# A helical minibinder on a surface-adhesin protein E-like domain

The starting design is a 74-residue minibinder whose four helices sit against the loops and strands of a surface-adhesin protein E-like domain-containing protein from Gemmatimonadota. All structures and effects described here come from computer prediction and may differ from real binding.

Target: MKASMLVVIGSVLLASPAAAQKLVEIGKTSVGTPVFLEANSVRRANGITTATVRVRLQPPLKHALGDLRSSRTIAMVDCAKQTVATKESWYYLDDAGKKVGMHKEVKIPGFGPSFKGSLADVAMRHLCATPQPR

Starting binder: DEEEEEKIEKIASKKYKKALKIYGKDPEKIIKILLKLLSFLRKKLSPEKFKKYKNQLFGEFPPYEDLIEDEFDD

Modelled complex:
Amino acid sequence: MKASMLVVIGSVLLASPAAAQKLVEIGKTSVGTPVFLEANSVRRANGITTATVRVRLQPPLKHALGDLRSSRTIAMVDCAKQTVATKESWYYLDDAGKKVGMHKEVKIPGFGPSFKGSLADVAMRHLCATPQPR
Amino acid sequence: DEEEEEKIEKIASKKYKKALKIYGKDPEKIIKILLKLLSFLRKKLSPEKFKKYKNQLFGEFPPYEDLIEDEFDD
């Protein structure tokens, strides 16, 4: 009955605390979709601001592994040039972001202008308007 | 030409908003709008700038990337 020994093998599991992040609404897309910032995700280095944003997909998107209900995107912003890049995106089968249905990573993110009212545009406007949310 | 690029960006953003407005509702219509948008950008922008807008567009519509990229990789 020493059940706990089986779990030790799983100690390599990164219980990455993505679920522990506090979400703050930072704006809406041009069609009214709320965009949320993971509050502790903002990092600034070498003139680039990196942050993670979440969106709830309503209605859900049809996909091979099931309906995609939410997304998590790592955005990189150059406020001096007003350009953005998407570094990484996850699309989840649930609203809370526990089951990954699709994952996309960009090896070399290309910075460029955003479409007005897009997710990236909302993130850029917020991050560049509030450079120091402690 | 900076003024010309601003006109192109405005037109592209208008087309983008059309696709975003029906996001998740009508996949076939979204694909048609995105193809028209990419075709417009490919005609108006240098290959380097076109690739940047394409990558950003796919960052906003990743589930459609495979269906659309095949039309523009060749």

Binder helices 1, 2 and 3 gather around the target's Phe115, while helix 4 lies over its Leu61, Tyr91 and Met102. Each design is compared with the reference, the best design so far, which begins as this sequence. All changes are in the binder.

## Helix 1 and its neighbours

The first design pairs p.Ala12Ser with p.Leu20Ile in helix 1, where Ala12 touches target Phe115 and Leu20 touches target Val31. Against the reference, it loses on predicted affinity. No reliable pose emerges, though a hydroxyl beside an aromatic ring or a β-branched side chain in a helix could each be costly.

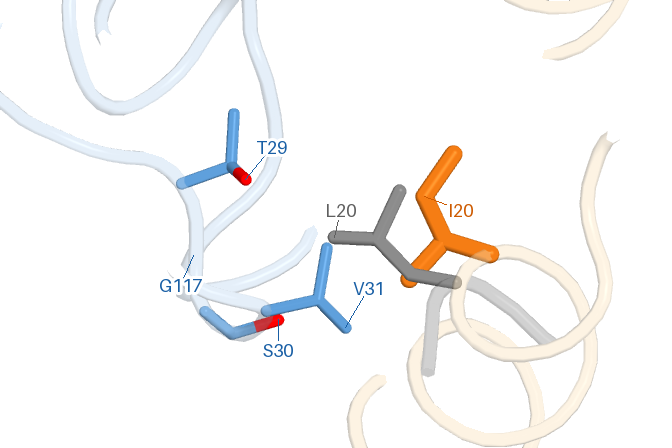
The p.Leu20Ile change near Ser30 and Val31, with the old side chain gray, the new one orange and target residues blue. Here and below, any dashes link polar atoms that lie close in one sampled model; only those that persist from model to model count as bonds in the text.

Next come p.Ser13Gly and p.Glu60Lys. Ser13 hydrogen-bonds to the backbone of target Lys116, and Glu60, in helix 3, to that of target Leu119 and Ala120. The pair produces looser predicted binding and an uncertain placement. Glycine has no side chain to offer, and lysine cannot accept hydrogen bonds, so both links are probably lost.

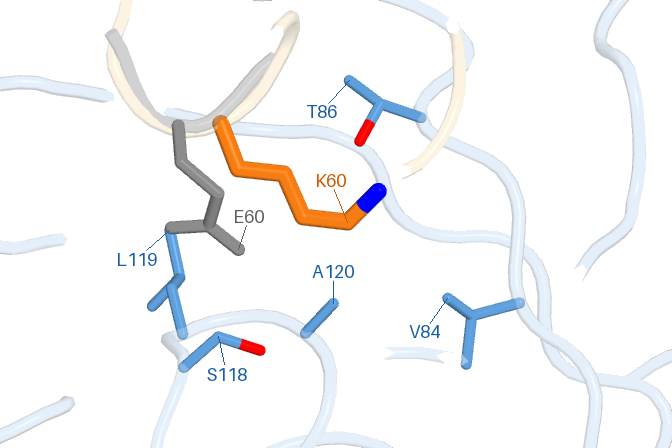
The p.Glu60Lys change, overlaid on the earlier pose, near target Ser118, Leu119 and Ala120.

Another design combines p.Lys17Glu, p.Tyr23Trp and p.Leu57Tyr. Lys17 rests on target Ser30 and Val31, loop residue Tyr23 on target Leu57 and Leu61, and the binder's own Leu57 on target Phe115. With these changes, binding would probably be compromised. The pose is unresolved, so crowding by the larger rings is only a guess.

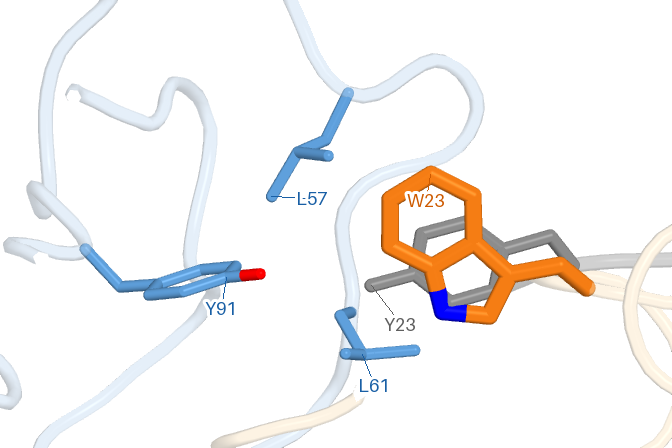
The p.Tyr23Trp change beside target Leu57, Leu61 and Tyr91.

## Around target Phe115

The changes p.Tyr16Phe and p.Leu37Ile alter two residues that touch target Phe115, from helices 1 and 2; Tyr16 also meets target Ser118. Set against the reference, this design has far superior predicted binding, and both changes are carried forward. The new side chains keep the same partners, while binder Gln56 gains contact with Phe115 and a hydrogen bond to the target's Gly110 backbone. Shedding a hydroxyl and reshaping the leucine may let this hydrophobic cluster settle more snugly, though neither change is tested alone.

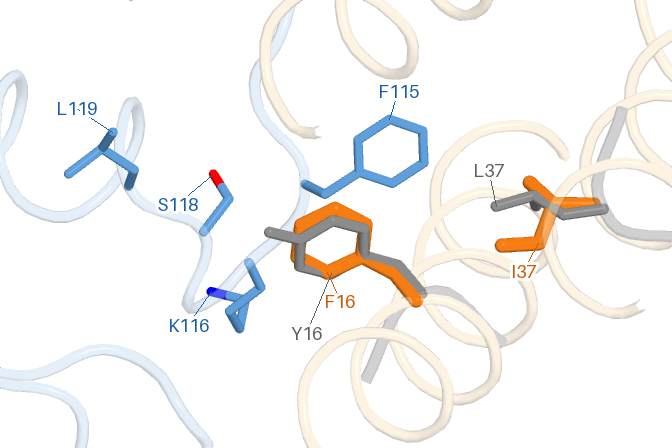
The p.Tyr16Phe and p.Leu37Ile changes around target Phe115 and Ser118.

Now take p.Gln56Trp with p.Tyr64Ile. Gln56, in helix 3, hydrogen-bonds to the backbone of target Val84 and Gly110 and lies against Gly112, Pro113 and Phe115; Tyr64, in helix 4, touches target Leu61. Predicted binding is judged much worse, with no dependable pose. A bulky indole is unlikely to reproduce the amide's paired bonds.

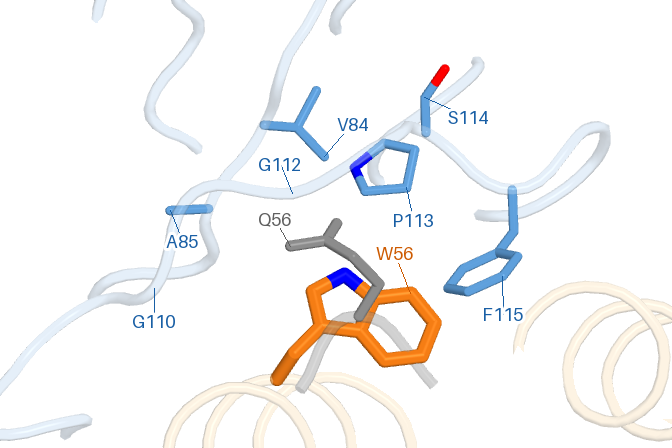
The p.Gln56Trp change among target Val84, Gly110 and Phe115.

The same glutamine is replaced in p.Gln56Arg, alongside p.Pro63Val, whose proline sits on target Leu61, Tyr91 and Met102. This design loses heavily on predicted affinity and cannot be placed with confidence. Arginine, like tryptophan, may be too large for the site, although losing the proline could also matter.

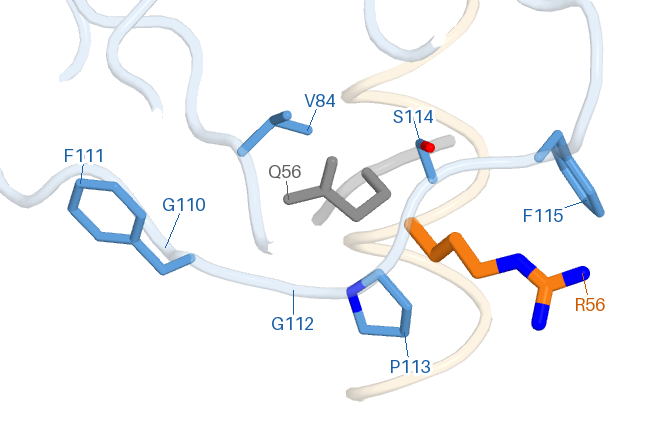
The p.Gln56Arg change near target Val84, Gly110 and Gly112.

## The loop after helix 1 and nearby contacts

In the design with p.Ser13Asn and p.Tyr23Leu, the old serine bonds to the backbone of target Lys116 and the old tyrosine leans on target Leu57. The pair produces tighter predicted binding and becomes part of the reference. Asn13 keeps the backbone bond, and Leu23 shifts to target Leu61, while binder Ala12 and Leu41 ease away from Phe115. A compact aliphatic side chain may suit the target's leucines better than a ring, but the asparagine could equally contribute.

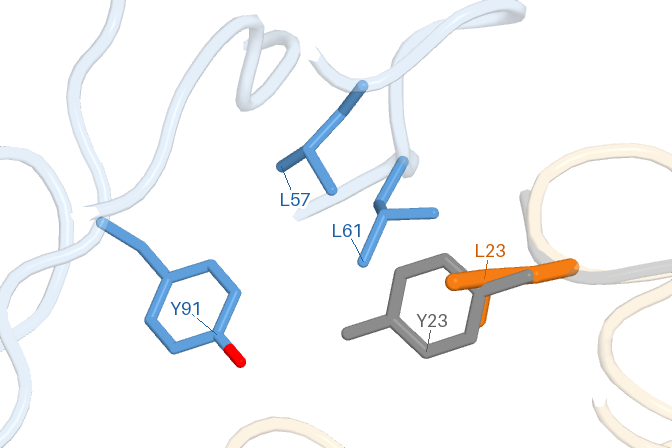
The p.Tyr23Leu change beside target Leu57 and Leu61.

Consider p.Gly24Asp with p.Tyr53Ser. Gly24, in the loop, grazes target Pro59, Pro60 and Leu61, and Tyr53, in helix 3, covers target Pro113 and Phe115. Binding would probably be severely compromised. No clear pose results, but serine presumably leaves a gap where the ring lay, and aspartate brings charge to a nonpolar surface.

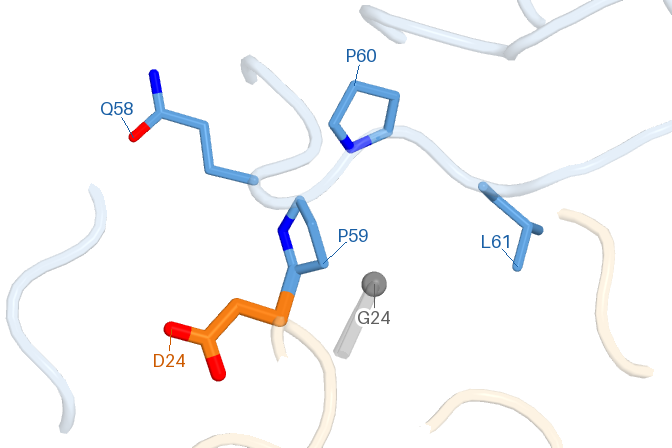
The p.Gly24Asp change facing target Pro59, Pro60 and Leu61.

The pair p.Ala12Gln and p.Lys25Gly replaces an alanine now only brushing target Phe115 and a lysine lying on target Pro59. Its predicted binding is far inferior, and its position is uncertain. Glutamine may crowd the Phe115 cluster, while glycine gives up the proline contact and may loosen the loop.

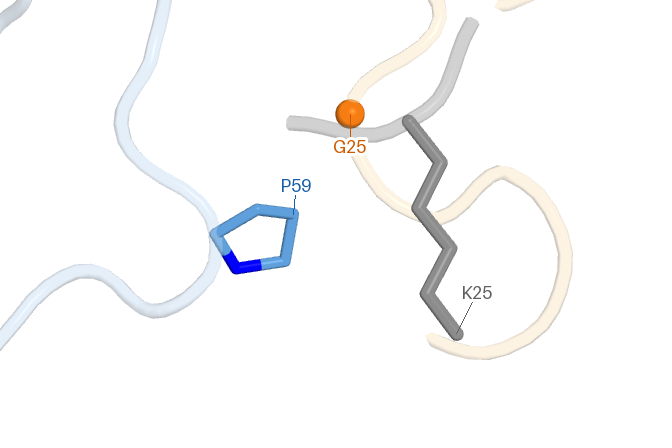
The p.Lys25Gly change, overlaid on the earlier pose, next to target Pro59.

## Target Lys116 to Ala120 and the flanking loops

Next, p.Glu60Gln accompanies p.Tyr64Met. Glu60 hydrogen-bonds to target Ser118 as well as the Leu119 and Ala120 backbone, whereas Tyr64 now hardly reaches target Leu61. Predicted binding is judged much worse, without a trustworthy pose. Glutamine keeps the shape but drops the charge, which suggests that the backbone NH groups at the start of this target helix favor a carboxylate.

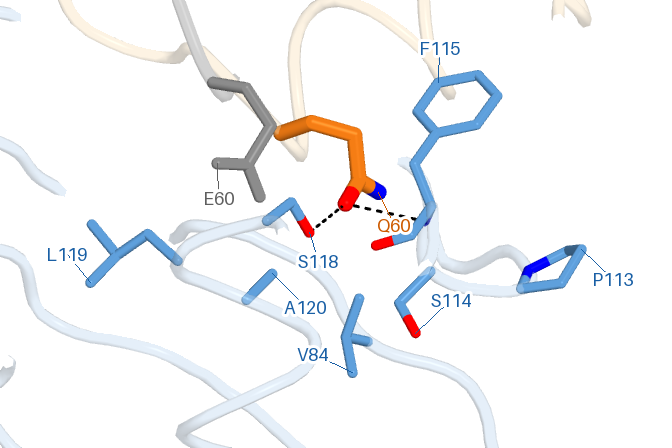
The p.Glu60Gln change at target Ser118, Leu119 and Ala120.

Two phenylalanines enter with p.Gly24Phe and p.Leu57Phe, replacing the glycine that skims target Pro59 to Leu61 and the leucine on target Phe115. The design loses by a wide margin on predicted affinity, and its pose is undetermined. Either site may lack room, which would fit the earlier designs with Asp24 and Tyr57.

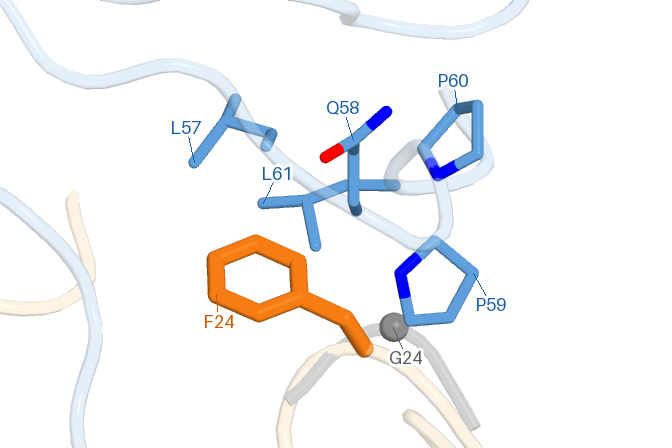
The p.Gly24Phe change, overlaid on the earlier pose, against target Pro59, Pro60 and Leu61.

The changes p.Asn13Glu and p.Phe16Asp replace the asparagine bonded to target Lys116 and the ring against target Phe115 and Ser118. They produce much looser predicted binding, with no settled placement. Burying aspartate in the hydrophobic cluster is a likely cost.

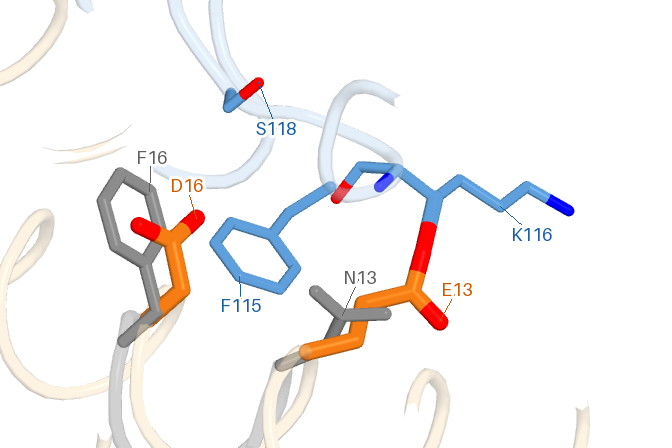
The p.Asn13Glu and p.Phe16Asp changes near target Phe115, Lys116 and Ser118.

With p.Leu20Glu and p.Gly59Ser, the outgoing leucine touches target Val31 and the glycine, in helix 3, only just reaches target Thr86. Binding would probably be compromised. Glu20 stays on Val31 and hydrogen-bonds to Ser30, and Ser59 meets Thr86, but binder Glu60 loses its packing against Leu119. The new contacts may not repay that disturbance or the cost of placing a charge beside valine.

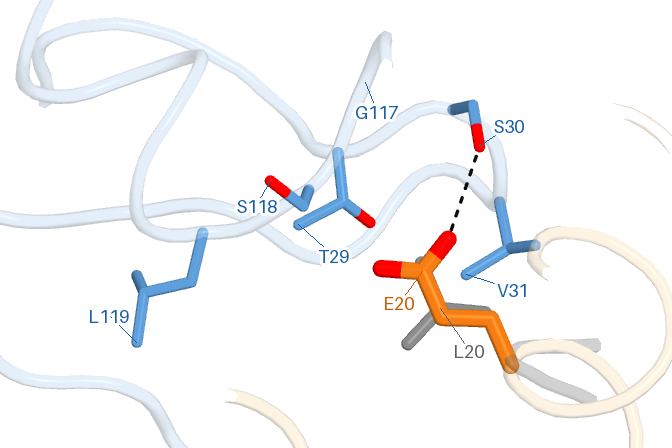
The p.Leu20Glu change beside target Ser30 and Val31.

One design joins p.Gly24Phe, p.Lys52Phe and p.Glu60Trp. Gly24 lies near target Pro59 to Leu61, Lys52 in helix 3 grazes target Phe111, and Glu60 bonds to target Ser118 through Ala120. Predicted binding is far inferior, and no convincing pose appears. Tryptophan cannot accept glutamate's hydrogen bonds, though any of the three rings might clash.

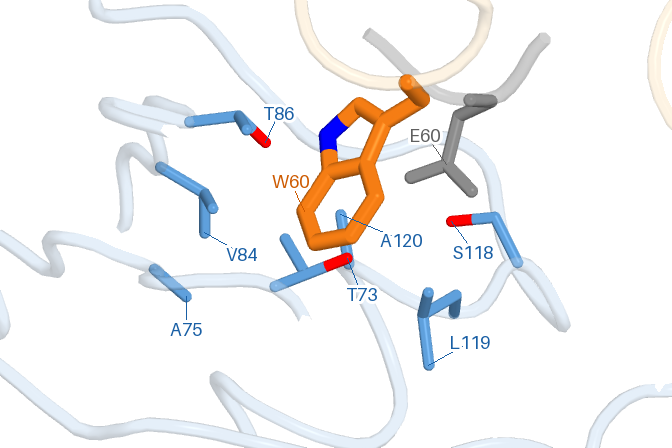
The p.Glu60Trp change near target Thr86, Leu119 and Ala120.

The pair p.Asn13Asp and p.Phe16Val revisits the contacts with target Lys116, Phe115 and Ser118. Predicted binding is judged about equivalent, so the reference stays. Asp13 keeps the backbone bond and also touches Phe115; Val16 retains Phe115 but not Ser118, and binder Ala12 regains Phe115. Position 16 therefore seems to need nonpolar character more than a ring.

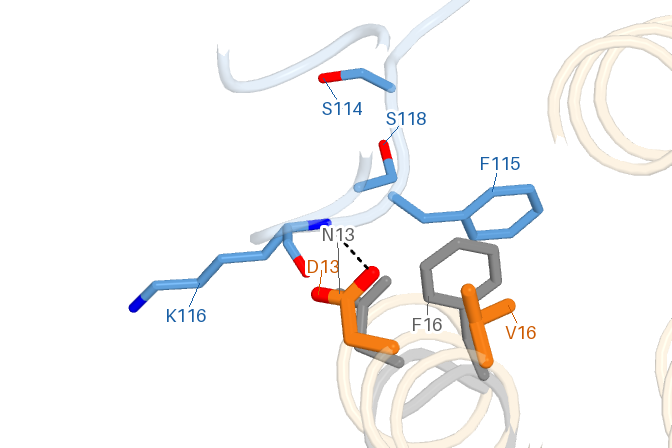
The p.Asn13Asp and p.Phe16Val changes around target Phe115 and Lys116.

## The rim and its links to the core

Now p.Ile22Leu alters a helix 1 residue with no lasting target contact, and p.Lys52Gln the lysine at the edge of target Phe111. This design wins on predicted affinity and is the new reference. Leu22 still makes no steady contact, but Gln52 settles on target Gly112 and binder Ile37 regains contact with Phe115. A shorter, neutral side chain may lie better along this loop, or leucine may steady helix 1.

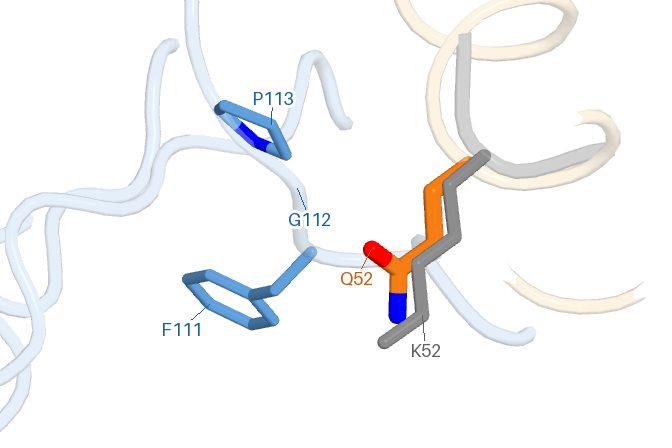
The p.Lys52Gln change along target Phe111, Gly112 and Pro113.

Next, p.Leu20Glu returns with p.Glu60Asp, affecting the contact with target Val31 and the bonds to target Ser118 through Ala120. The pair produces much looser predicted binding. Glu20 again bonds to Ser30, but Asp60 scarcely reaches its partners, and binder Asp66 loses a salt bridge with target Lys104. Aspartate has the charge yet appears one carbon too short.

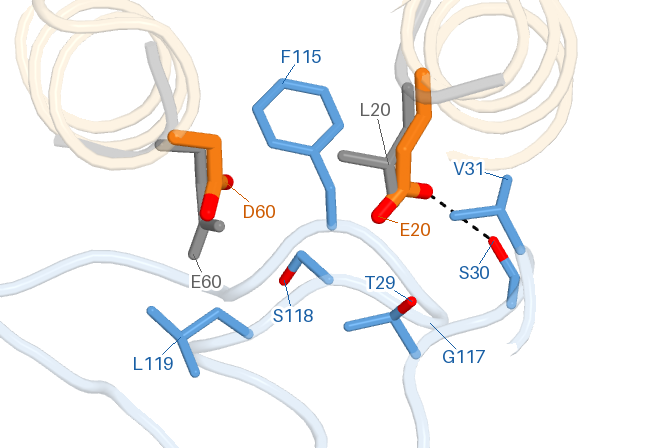
The p.Glu60Asp and p.Leu20Glu changes near target Ser30, Val31, Ser118 and Leu119.

In p.Lys17Asn with p.Glu60Leu, the lysine resting on target Ser30 goes, along with the same hydrogen-bonding glutamate. Binding would probably be badly compromised. Asn17 forms a hydrogen bond to Ser30, while Leu60 touches Phe115 and Ser118 but bonds to nothing. Nonpolar contact seems a poor substitute for satisfying the target's backbone.

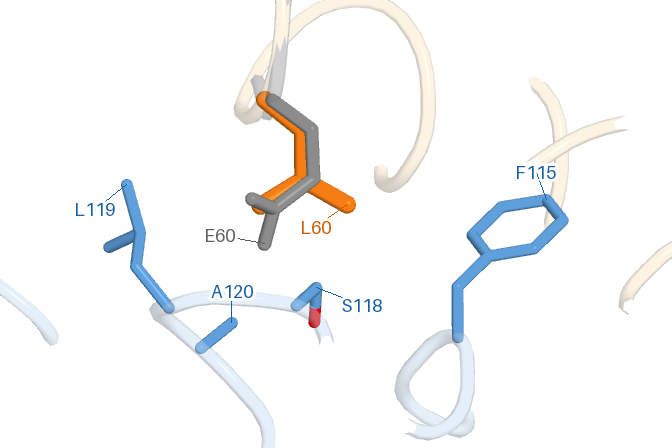
The p.Glu60Leu change beside target Phe115, Ser118 and Leu119.

The changes p.Lys10Asp in helix 1 and p.Pro27Asn and p.Leu35Lys in helix 2 replace residues that have no steady hold on the target. Predicted binding is superior, and all three are kept. Only Asn27 approaches the target, brushing Lys62, so the contacts do not explain the gain.

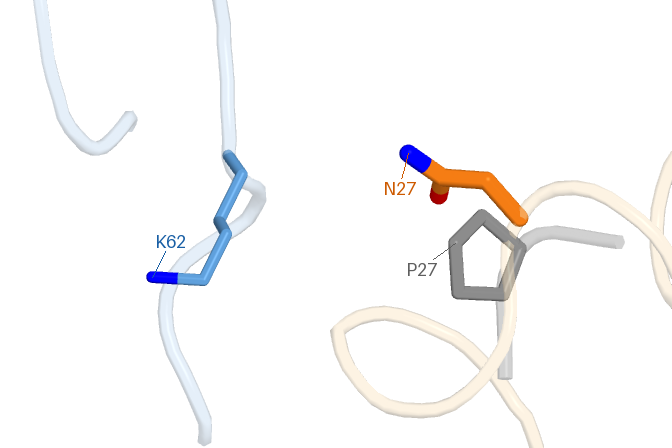
The p.Pro27Asn change near target Lys62.

## The whole interface

That design is the best overall, with a confidently modelled interface and far better predicted binding than the start. It carries p.Lys10Asp, p.Ser13Asn, p.Tyr16Phe, p.Ile22Leu, p.Tyr23Leu, p.Pro27Asn, p.Leu35Lys, p.Leu37Ile and p.Lys52Gln.

Final binder: DEEEEEKIEDIANKKFKKALKLLGKDNEKIIKILKKILSFLRKKLSPEKFKQYKNQLFGEFPPYEDLIEDEFDD

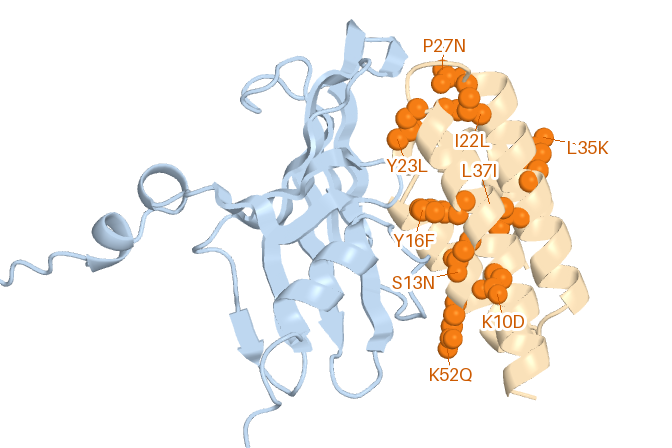
The final complex, with the target pale blue, the binder pale orange and side chains that differ from the start as orange spheres.

Since every design combines changes, preferences at single positions are inferences. The predictions favor a close, largely nonpolar shell around target Phe115, made from binder Phe16, Ile37, Tyr53 and Leu57. They also favor polar groups matched to the target's backbone: asparagine or aspartate at 13 for Lys116, glutamine at 56 for Val84 and Gly110, and glutamate at 60 for Leu119 and Ala120. Every design that replaces Gln56 or Glu60 has weaker predicted binding.

Around that core, the favored binder places Leu20 on target Val31, Leu23 and Pro63 on Leu61, Lys25 on Pro59, Gln52 on Gly112 and Asp66 beside Lys104. The predictions argue against charge at binder positions 16 and 20, added bulk at 12, 24, 56 and 57, and any departure from glutamate's length and charge at 60.